A histidine on one of the target's helices marked the site in this study, flanked in sequence by a loop arginine and a glycine. Tyrosines and a strand region rich in lysine and arginine completed the surface. The target was a helix-turn-helix transcriptional regulator from a Candidatus Bathyarchaeota archaeon, and the binder was a nanobody. All structures and effects on binding were computed, and none was tested by experiment.

Target sequence: MEENLKKEIVQHITKNLLDIQILRIINKQPTWGYQIKKQIEAMSGLKIRHGALYPLLQKLENKGLITSQKQQQGKRTRKMYTLTEKEKNT

Starting nanobody: QVQLQESGGGLVQAGGSLRLSCVASGRDFSDYYMVWFRQAPGKERKFVAAIHEGETDYAESVKGRFTISRDNAKNTVHLQMNSLKPEDTAVYYCHSIDPDSEEQYWGKGTQVTVSS

Predicted complex (target, then binder):
């Protein structure tokens, strides 16, 4: 009972801070969605579902806080995220 | 050119089992996220299970009853559904995401109906 409740509380807090954590990661260096997921999970110890992460990235891009660009690295294509000039000036 | 094709849906009594398959064609999907979603009538599409590089994840409502697996040699993902409930009635969709490029693909869905 206490363990299940504790887990629910930690998940709620992590979800509410997720936007900030994404922006902080991208601010340090350009990165792609899979790497963002791995870094947040390593920091929080909680698993982030694909259905939670990618809509948040789209929401942040639609708000003009991040932008994405496909980068060719050999034969591999990655969707790389960076902060927009709007977010950098705020 | 890339296609996802689901199969294995049908009508089953509560407590029964079904095994869904999703066959990918057009390229090698071994590195992709493979995800099952479901959509009940009048409801939004909801996450069921995902697999990537042997790592699995499940919605709480299906843990212990459903098992996702993949056969990379056949470019196929399976969803073994046990102890089915009427609440599991939905169209089940196969979904694929390239973790690098974020290219996404959807299957057309397969109906699962669980009668009480």
């Amino acid at each position: 009972m206490e363990e299940n409740l504790k887990k629910e509380i930690v998940q709620h807090i992590t979800k509410n801070l997720l936007d900030i954590q994404i922006l902080r990661i991208i601010n340090k260096q350009p990165t792609w969605g899979y790497q963002i997921k791995k870094q947040i999970e390593a920091m929080s110890g909680l698993k982030i579902r694909h259905g939670a992460l990618y809509p948040l990235l789209q929401k942040l891009e639609n708000k003009g806080l991040i932008t994405s660009q496909k980068q060719q690295q050999g034969k591999r294509t990655r969707k790389m995220y960076t902060l927009t000039e709007k977010e950098k000036n705020t | 050119q890339v296609q996802l094709q689901e199969s294995g849906g049908g009508l089953v009594q509560a407590g029964g089992s079904l095994r869904l398959s999703c066959v990918a064609s057009g390229r090698d999907f071994s590195d992709y996220y493979m995800v099952w979603f479901r959509q009940a009538p009048g409801k939004e599409r909801k996450f069921v299970a995902a697999i990537h590089e042997g790592e699995t994840d499940y919605a709480e409502s299906v843990k212990g009853r459903f098992t996702i697996s993949r056969d990379n040699a056949k470019n196929t993902v399976h969803l073994q559904m046990n102890s089915l409930k009427p609440e599991d009635t939905a169209v089940y969709y196969c979904h694929s995401i390239d973790p690098d490029s974020e290219e996404q693909y959807w299957g057309k869905g397969t109906q699962v109906t669980v009668s009480s």

Numbering runs sequentially along each chain and follows no antibody scheme. In the starting model, the nanobody's CDR1 loop touched target Tyr34, CDR2 lay against target Lys47, Arg49 and Tyr34, and CDR3 reached from target His50 to the basic strands. Each round introduced mutations into the baseline, the best nanobody up to that point.

## Round 1

Binding-wise, the Tyr33Glu + Ser101Thr variant was predicted to be improved. In CDR1, Tyr33 had rested on target Tyr34, whereas Glu33 lay against target His50 and hydrogen-bonded to it. In CDR3, Thr101 still leaned on target Thr77 but lacked the serine's backbone hydrogen bond. Binder Tyr58 also lost its backbone bond to target Arg49. A carboxylate plausibly suited this basic neighborhood, although its contribution was not isolated. Both mutations entered the baseline.

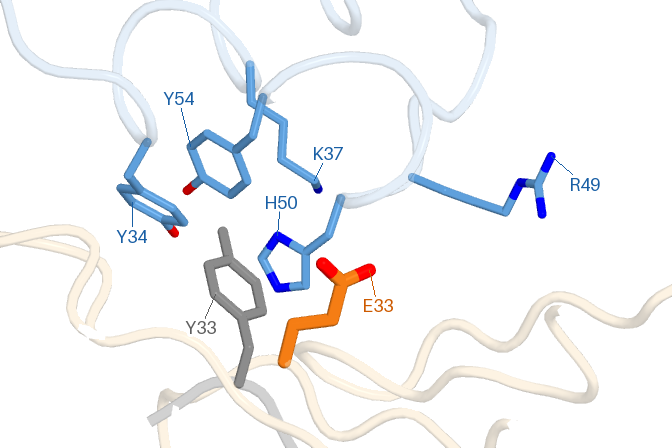
Tyr33Glu near target Tyr34, Arg49 and His50, with the old side chain in gray, the new one in orange and target residues in blue. Throughout, dashed lines are the polar contacts of just the one model drawn; only those that persist from model to model count as bonds in the text.

## Round 2

As for His52Pro + Pro99Phe, the nanobody was expected to bind far worse. His52 in CDR2 and Pro99 in CDR3 had both rested against target Tyr34, and the variant could not be placed reliably on the target. Adding a proline to one loop and removing one from another may have distorted both. The baseline stood.

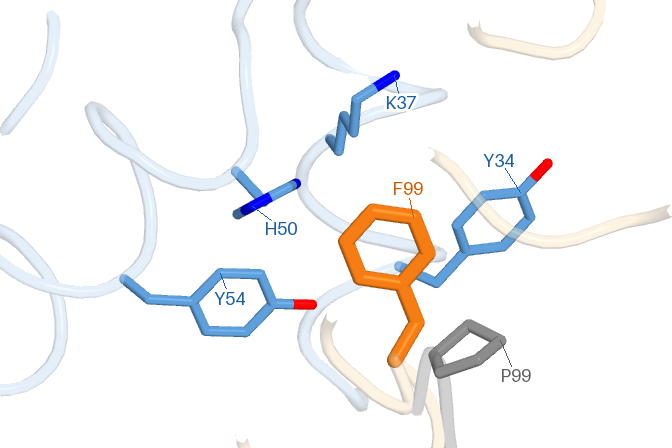
Pro99Phe with target Tyr34, Lys37, His50 and Tyr54.

## Round 3

After Glu33Asn + Glu53Phe, the models indicated a large loss in affinity, and the pair was discarded. Glu33 had bonded to target His50, while Glu53 in CDR2 had formed a hydrogen bond to target Tyr34 and a salt bridge to Lys38. No trustworthy complex emerged. Removing negative charge beside a basic surface was a plausible cause, and phenylalanine could replace neither polar interaction.

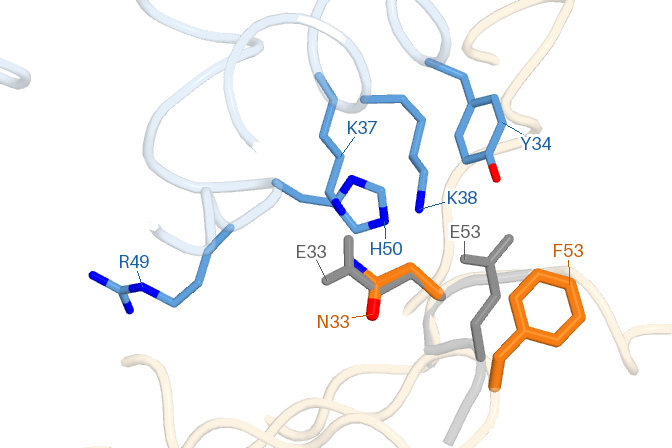
Glu33Asn + Glu53Phe, overlaid on the earlier design's pose, near target Tyr34, Lys38 and His50.

## Round 4

The Glu33Tyr + Pro99Gly variant was assessed next, and its predicted binding was much weaker than the baseline's. It gave up the glutamate bonded to target His50 and the proline lying on target Tyr34, and its position on the target became uncertain. Tyr33 had been compatible with the starting complex, so a CDR3 loosened by glycine may have shared the blame. Neither mutation was kept.

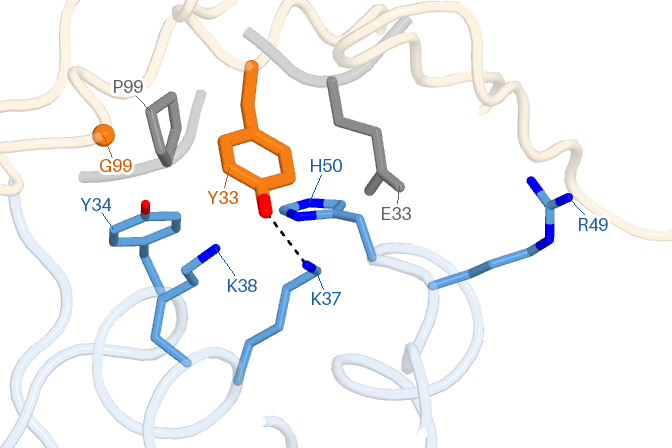
Glu33Tyr + Pro99Gly with target Tyr34, Arg49 and His50.

## Round 5

Val35Gln + Glu103Asp was a probable improvement in the models. Val35, at the end of CDR1, had only grazed target His50, but the longer, polar Gln35 hydrogen-bonded to target Arg49. In CDR3, Glu103 had lacked a persistent partner, whereas Asp103 formed a salt bridge with target Lys70. Binder Glu33, His52 and Glu53 also settled against target Arg49, His50 and Tyr34, respectively. Either new polar link could have helped, and both mutations were carried forward.

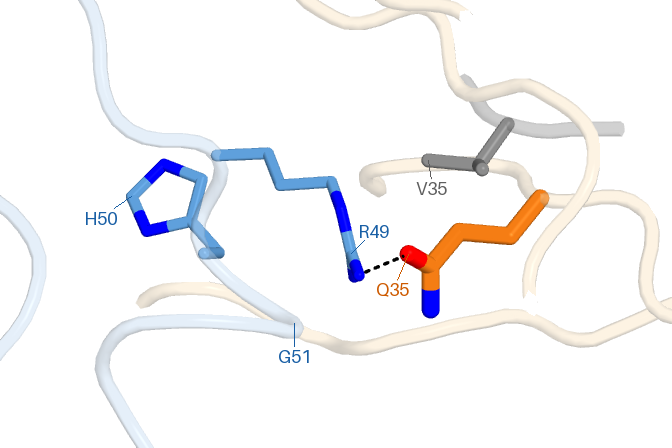
Val35Gln beside target Arg49, His50 and Gly51.

## Round 6

Binding-wise, the Glu33Lys + Asp100Ser variant was predicted to be severely impaired. Glu33 had by now been accepting hydrogen bonds from the target backbone at His50 and Gly51, which a lysine side chain cannot do. Asp100 in CDR3 had formed salt bridges with target Arg76 and Arg78. The variant had no dependable binding geometry, perhaps because it shed negative charge and brought a cation near target Arg49. It was set aside.

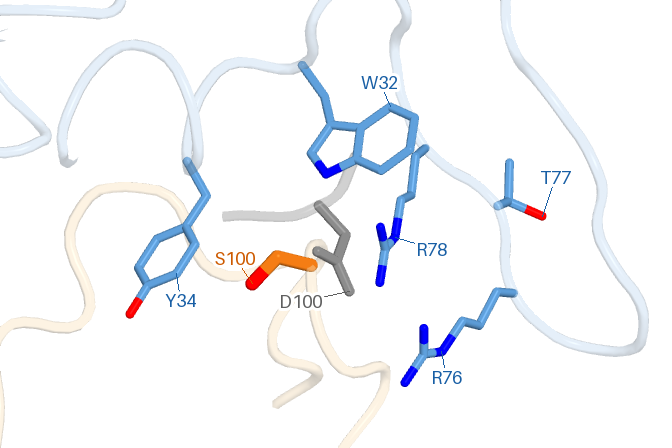
Asp100Ser with target Trp32, Arg76 and Arg78.

## Round 7

As for Thr56Pro + Glu102Asp, the nanobody was expected to bind better. Neither residue at CDR2 position 56 made lasting contact at this stage. In CDR3, the shorter Asp102 gave up the glutamate's salt bridge to target Lys79 and its packing on Tyr81. It kept the hydrogen bond to Tyr81, added one to His50 and stayed against Tyr54 and Lys79.

Nearby, binder Pro99 gained a backbone hydrogen bond to target Tyr34, Asp100 bonded to target Trp32, and Gln104 met target Tyr54. Binder His52 and Pro99 left target His50, and an unfavorable approach of binder Glu55 to target Glu41 disappeared. The shorter acid may have let CDR3 seat more closely, though the proline could also have mattered. This became the baseline.

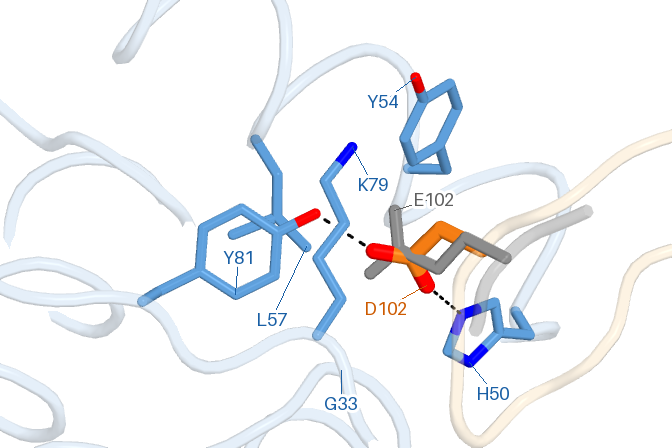
Glu102Asp among target His50, Tyr54, Lys79 and Tyr81.

## Round 8

After Glu53Val + Asp103Leu, the computed affinity fell far below the baseline's. Glu53 had hydrogen-bonded to and lain against target Tyr34, and Asp103 had paired with target Lys70. Hydrocarbon side chains could sustain neither polar link, but without a credible complex the damage could not be located. The pair was dropped.

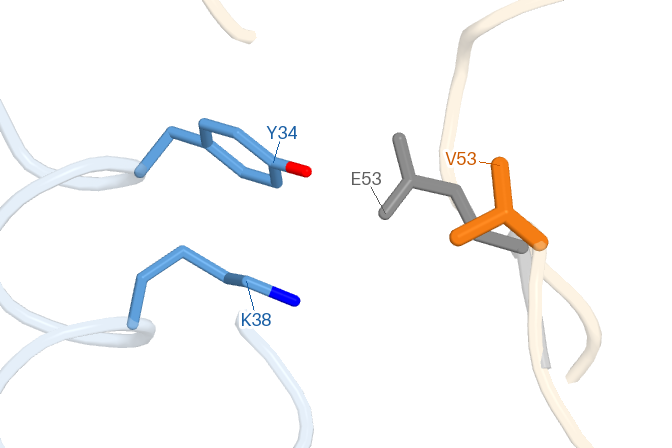
Glu53Val, superimposed on the earlier design's pose, beside target Tyr34 and Lys38.

## Round 9

For Glu53Arg + Asp100Glu, predicted binding was weaker than that of the baseline, which was retained. Arg53 still hydrogen-bonded to target Tyr34 but no longer lay against it. Glu100 kept the salt bridge to target Arg78 and the backbone bond to Lys79, yet lost the Arg76 salt bridge and the Trp32 hydrogen bond. The longer acid may have fitted less well, and Arg53 may have been unwelcome near target Lys38.

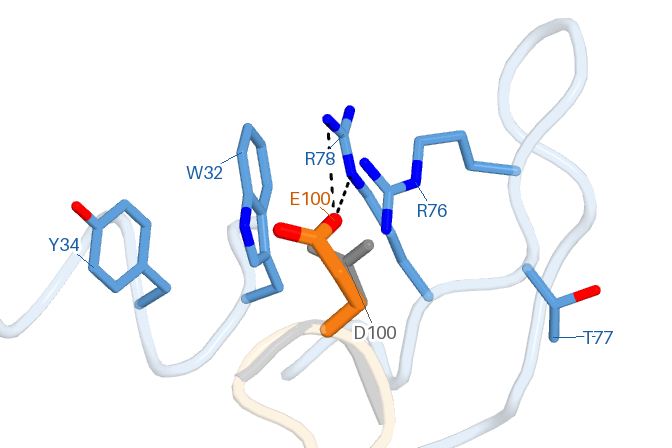
Asp100Glu with target Trp32, Arg76 and Arg78.

## Round 10

Glu33Asp + Asp103Glu was, by prediction, a severe impairment and was not adopted. Both charges were conserved, yet the models settled on no reliable arrangement. Glu33 had reached the target backbone at His50 and Gly51, and Asp103 had reached target Lys70. Because Glu103 had been accommodated in earlier baselines, the shortened side chain at position 33 was the likelier cause.

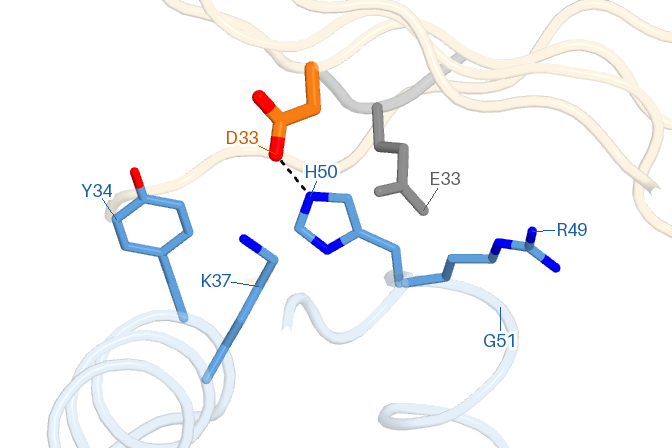
Glu33Asp near target Arg49, His50 and Gly51.

## Round 11

Binding-wise, the Asp100Asn + Asp102Arg variant was modeled as greatly impaired. Asp100 had engaged target Trp32, Arg76 and Arg78, while Asp102 had bonded to target His50 and Tyr81. No convincing complex remained. Neutralizing one acid and replacing the other with a bulky cation beside target Lys79 probably spoiled the charge match. Both aspartates stayed.

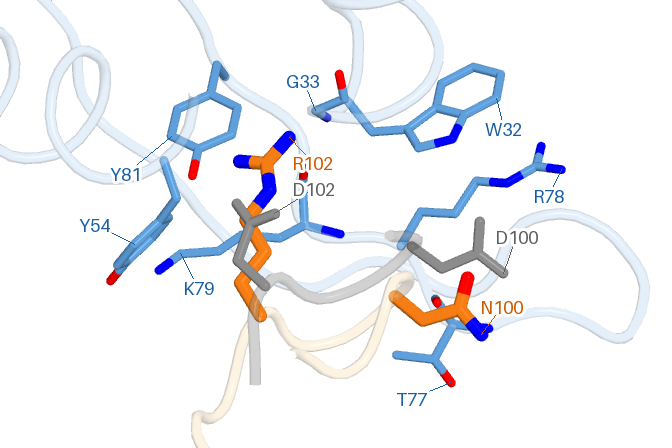
Asp100Asn + Asp102Arg, laid onto the earlier design's pose, with target Trp32, Arg78, Lys79 and Tyr81.

## Round 12

As for Ile97Leu + Asp102Asn, the nanobody was expected to bind worse, so the baseline held. Leu97 in CDR3 covered target His50 and Tyr54 as isoleucine had. Asn102 kept the hydrogen bond to target Tyr81 but lost the bond to His50 and the contact with Lys79. Renewed packing of binder His52 and Pro99 on target His50 did not compensate. The contacts pointed toward the missing carboxylate, without clearing the leucine.

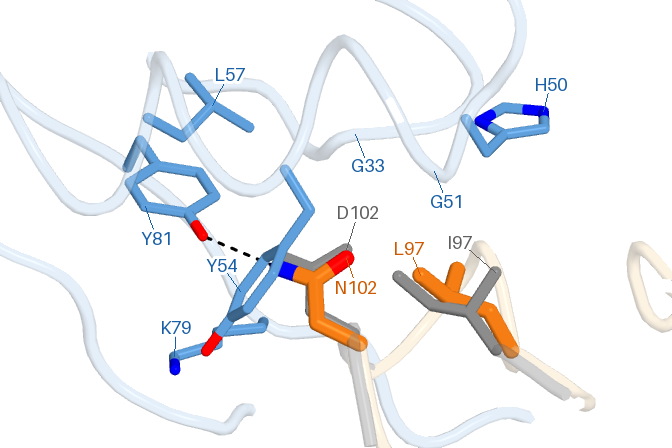
Ile97Leu + Asp102Asn with target His50, Tyr54, Lys79 and Tyr81.

## Round 13

After Gln35Val + Asp102Glu, the models showed a large drop in affinity, and these reversions were rejected. Val35 touched target His50 but could not hydrogen-bond to Arg49, and binder Glu33 lost its hold on target Arg49 and Gly51. Glu102 regained the salt bridge to target Lys79 and bonded to the backbone of target Gly33, but no longer to His50. The result supported keeping Gln35 and Asp102 together without separating their contributions.

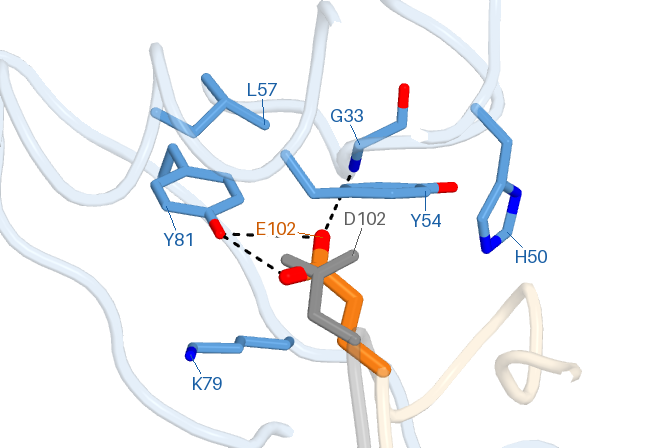
Asp102Glu with target Gly33, His50, Lys79 and Tyr81.

## Round 14

The Asp31Gly + Pro99Lys variant had weaker predicted binding than the baseline and went no further. Asp31 in CDR1 had merely brushed target Arg76, and glycine made no stable contact. Lys99 still lay on target Tyr34 but lacked the proline's backbone hydrogen bond. Binder His52 also left target Tyr34, and Asp100 lost its bond to target Trp32. Proline may have served to hold the loop in shape, although the added net positive charge could also have hurt.

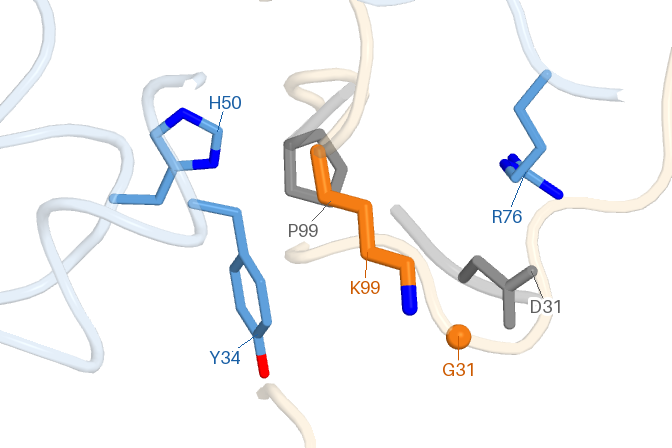
Asp31Gly + Pro99Lys near target Tyr34, His50 and Arg76.

## Round 15

Asp103Thr + Gln104Glu was a probable wash in the models, leaving the baseline in place. Thr103 abandoned the salt bridge to target Lys70, while Glu104 rested on target Tyr54 as glutamine had. Binder Glu53 lost its contacts with target Tyr34, and Pro99 its backbone bond there. The contacts did not explain the parity, though moving the negative charge along by a residue may have made the Lys70 bridge dispensable.

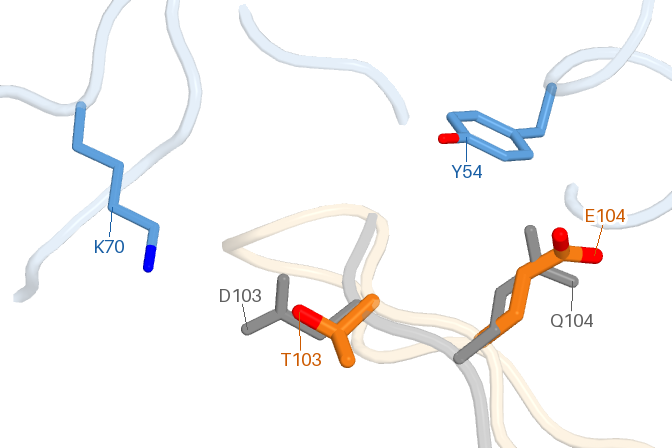
Asp103Thr + Gln104Glu with target Tyr54 and Lys70.

## Round 16

Binding-wise, the Glu33Asp + Asp57Asn variant was predicted to be heavily impaired. Asp33 still reached target Arg49 and the His50 backbone, but not Gly51. In CDR2, Asp57 had formed a salt bridge with target Arg49, which neutral Asn57 scarcely touched. Binder Glu53 also withdrew from target Tyr34. As in round 10, aspartate seemed too short for position 33, although the lost bridge was an equally plausible cause here. Neither mutation was retained.

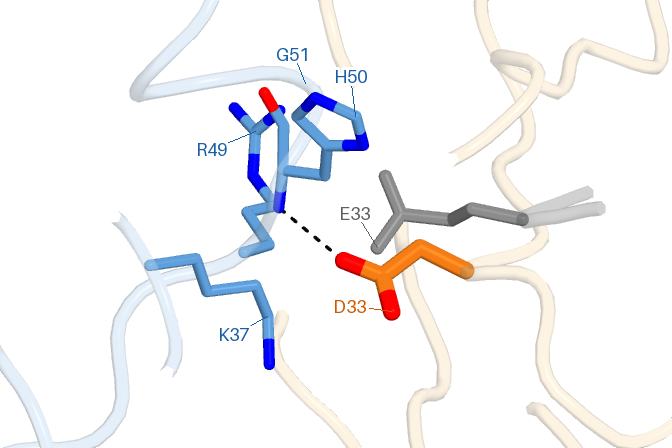
Glu33Asp beside target Arg49, His50 and Gly51.

## Round 17

As for Asp102Ser + Asp103Gly, the nanobody was expected to bind much worse. Ser102 kept contact with target His50 and Tyr54 but not with Tyr81 or Lys79, and Gly103 lost the salt bridge to target Lys70. Binder Asp100 and Thr101 also let go of target Trp32 and Thr77, respectively. A less acidic, more flexible CDR3 probably fitted the basic strands poorly, and the baseline was unchanged.

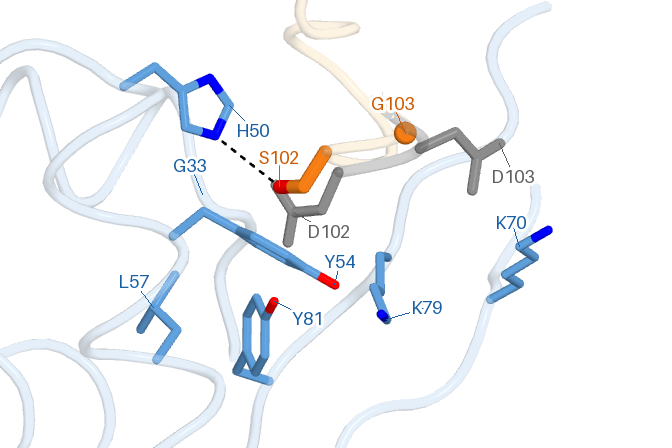
Asp102Ser + Asp103Gly with target His50, Lys70, Lys79 and Tyr81.

## What the target asked of a binder

The best design was the baseline reached in round 7, carrying Tyr33Glu + Val35Gln + Thr56Pro + Ser101Thr + Glu102Asp + Glu103Asp. Its interface was modeled with confidence, and its predicted binding was far better than the starting nanobody's.

Final nanobody: QVQLQESGGGLVQAGGSLRLSCVASGRDFSDYEMQWFRQAPGKERKFVAAIHEGEPDYAESVKGRFTISRDNAKNTVHLQMNSLKPEDTAVYYCHSIDPDTDDQYWGKGTQVTVSS

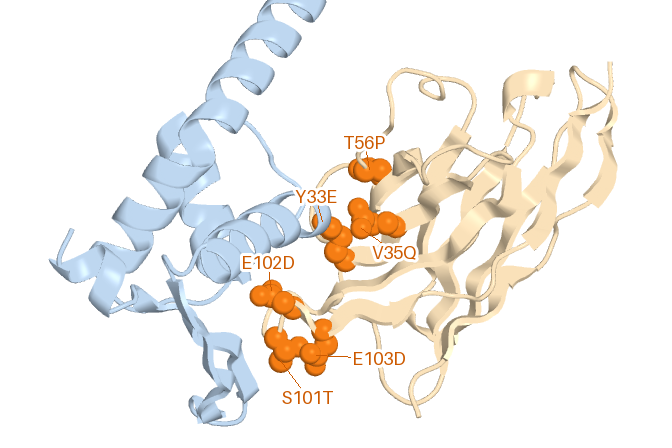
The final complex, with the target in pale blue, the nanobody in pale orange and side chains differing from the start as orange spheres.

Because mutations came in pairs, preferences at single positions remained inferences. Around target Arg49, His50 and Gly51, the predictions favored a glutamate at binder position 33 long enough to reach the backbone, a hydrogen-bonding glutamine at 35 and an aspartate at 57. Binder Phe47 and Ile97 supplied nonpolar packing on target Arg49 and on His50 and Tyr54, respectively. Against target Tyr34, the favored binder residues were His52, Glu53 and a rigid Pro99.

In CDR3, the predictions favored short acids: Asp100 for target Trp32, Arg76 and Arg78, and Asp102 for target His50 and Tyr81. Binder positions 103 and 104 appeared more forgiving, at least when one stayed acidic. The changes to avoid, on the models' evidence, were net loss of interface acids, new positive charges, replacement of Pro99, and exchanges of aspartate and glutamate at 33, 100 or 102, where reach appeared to matter as well as charge.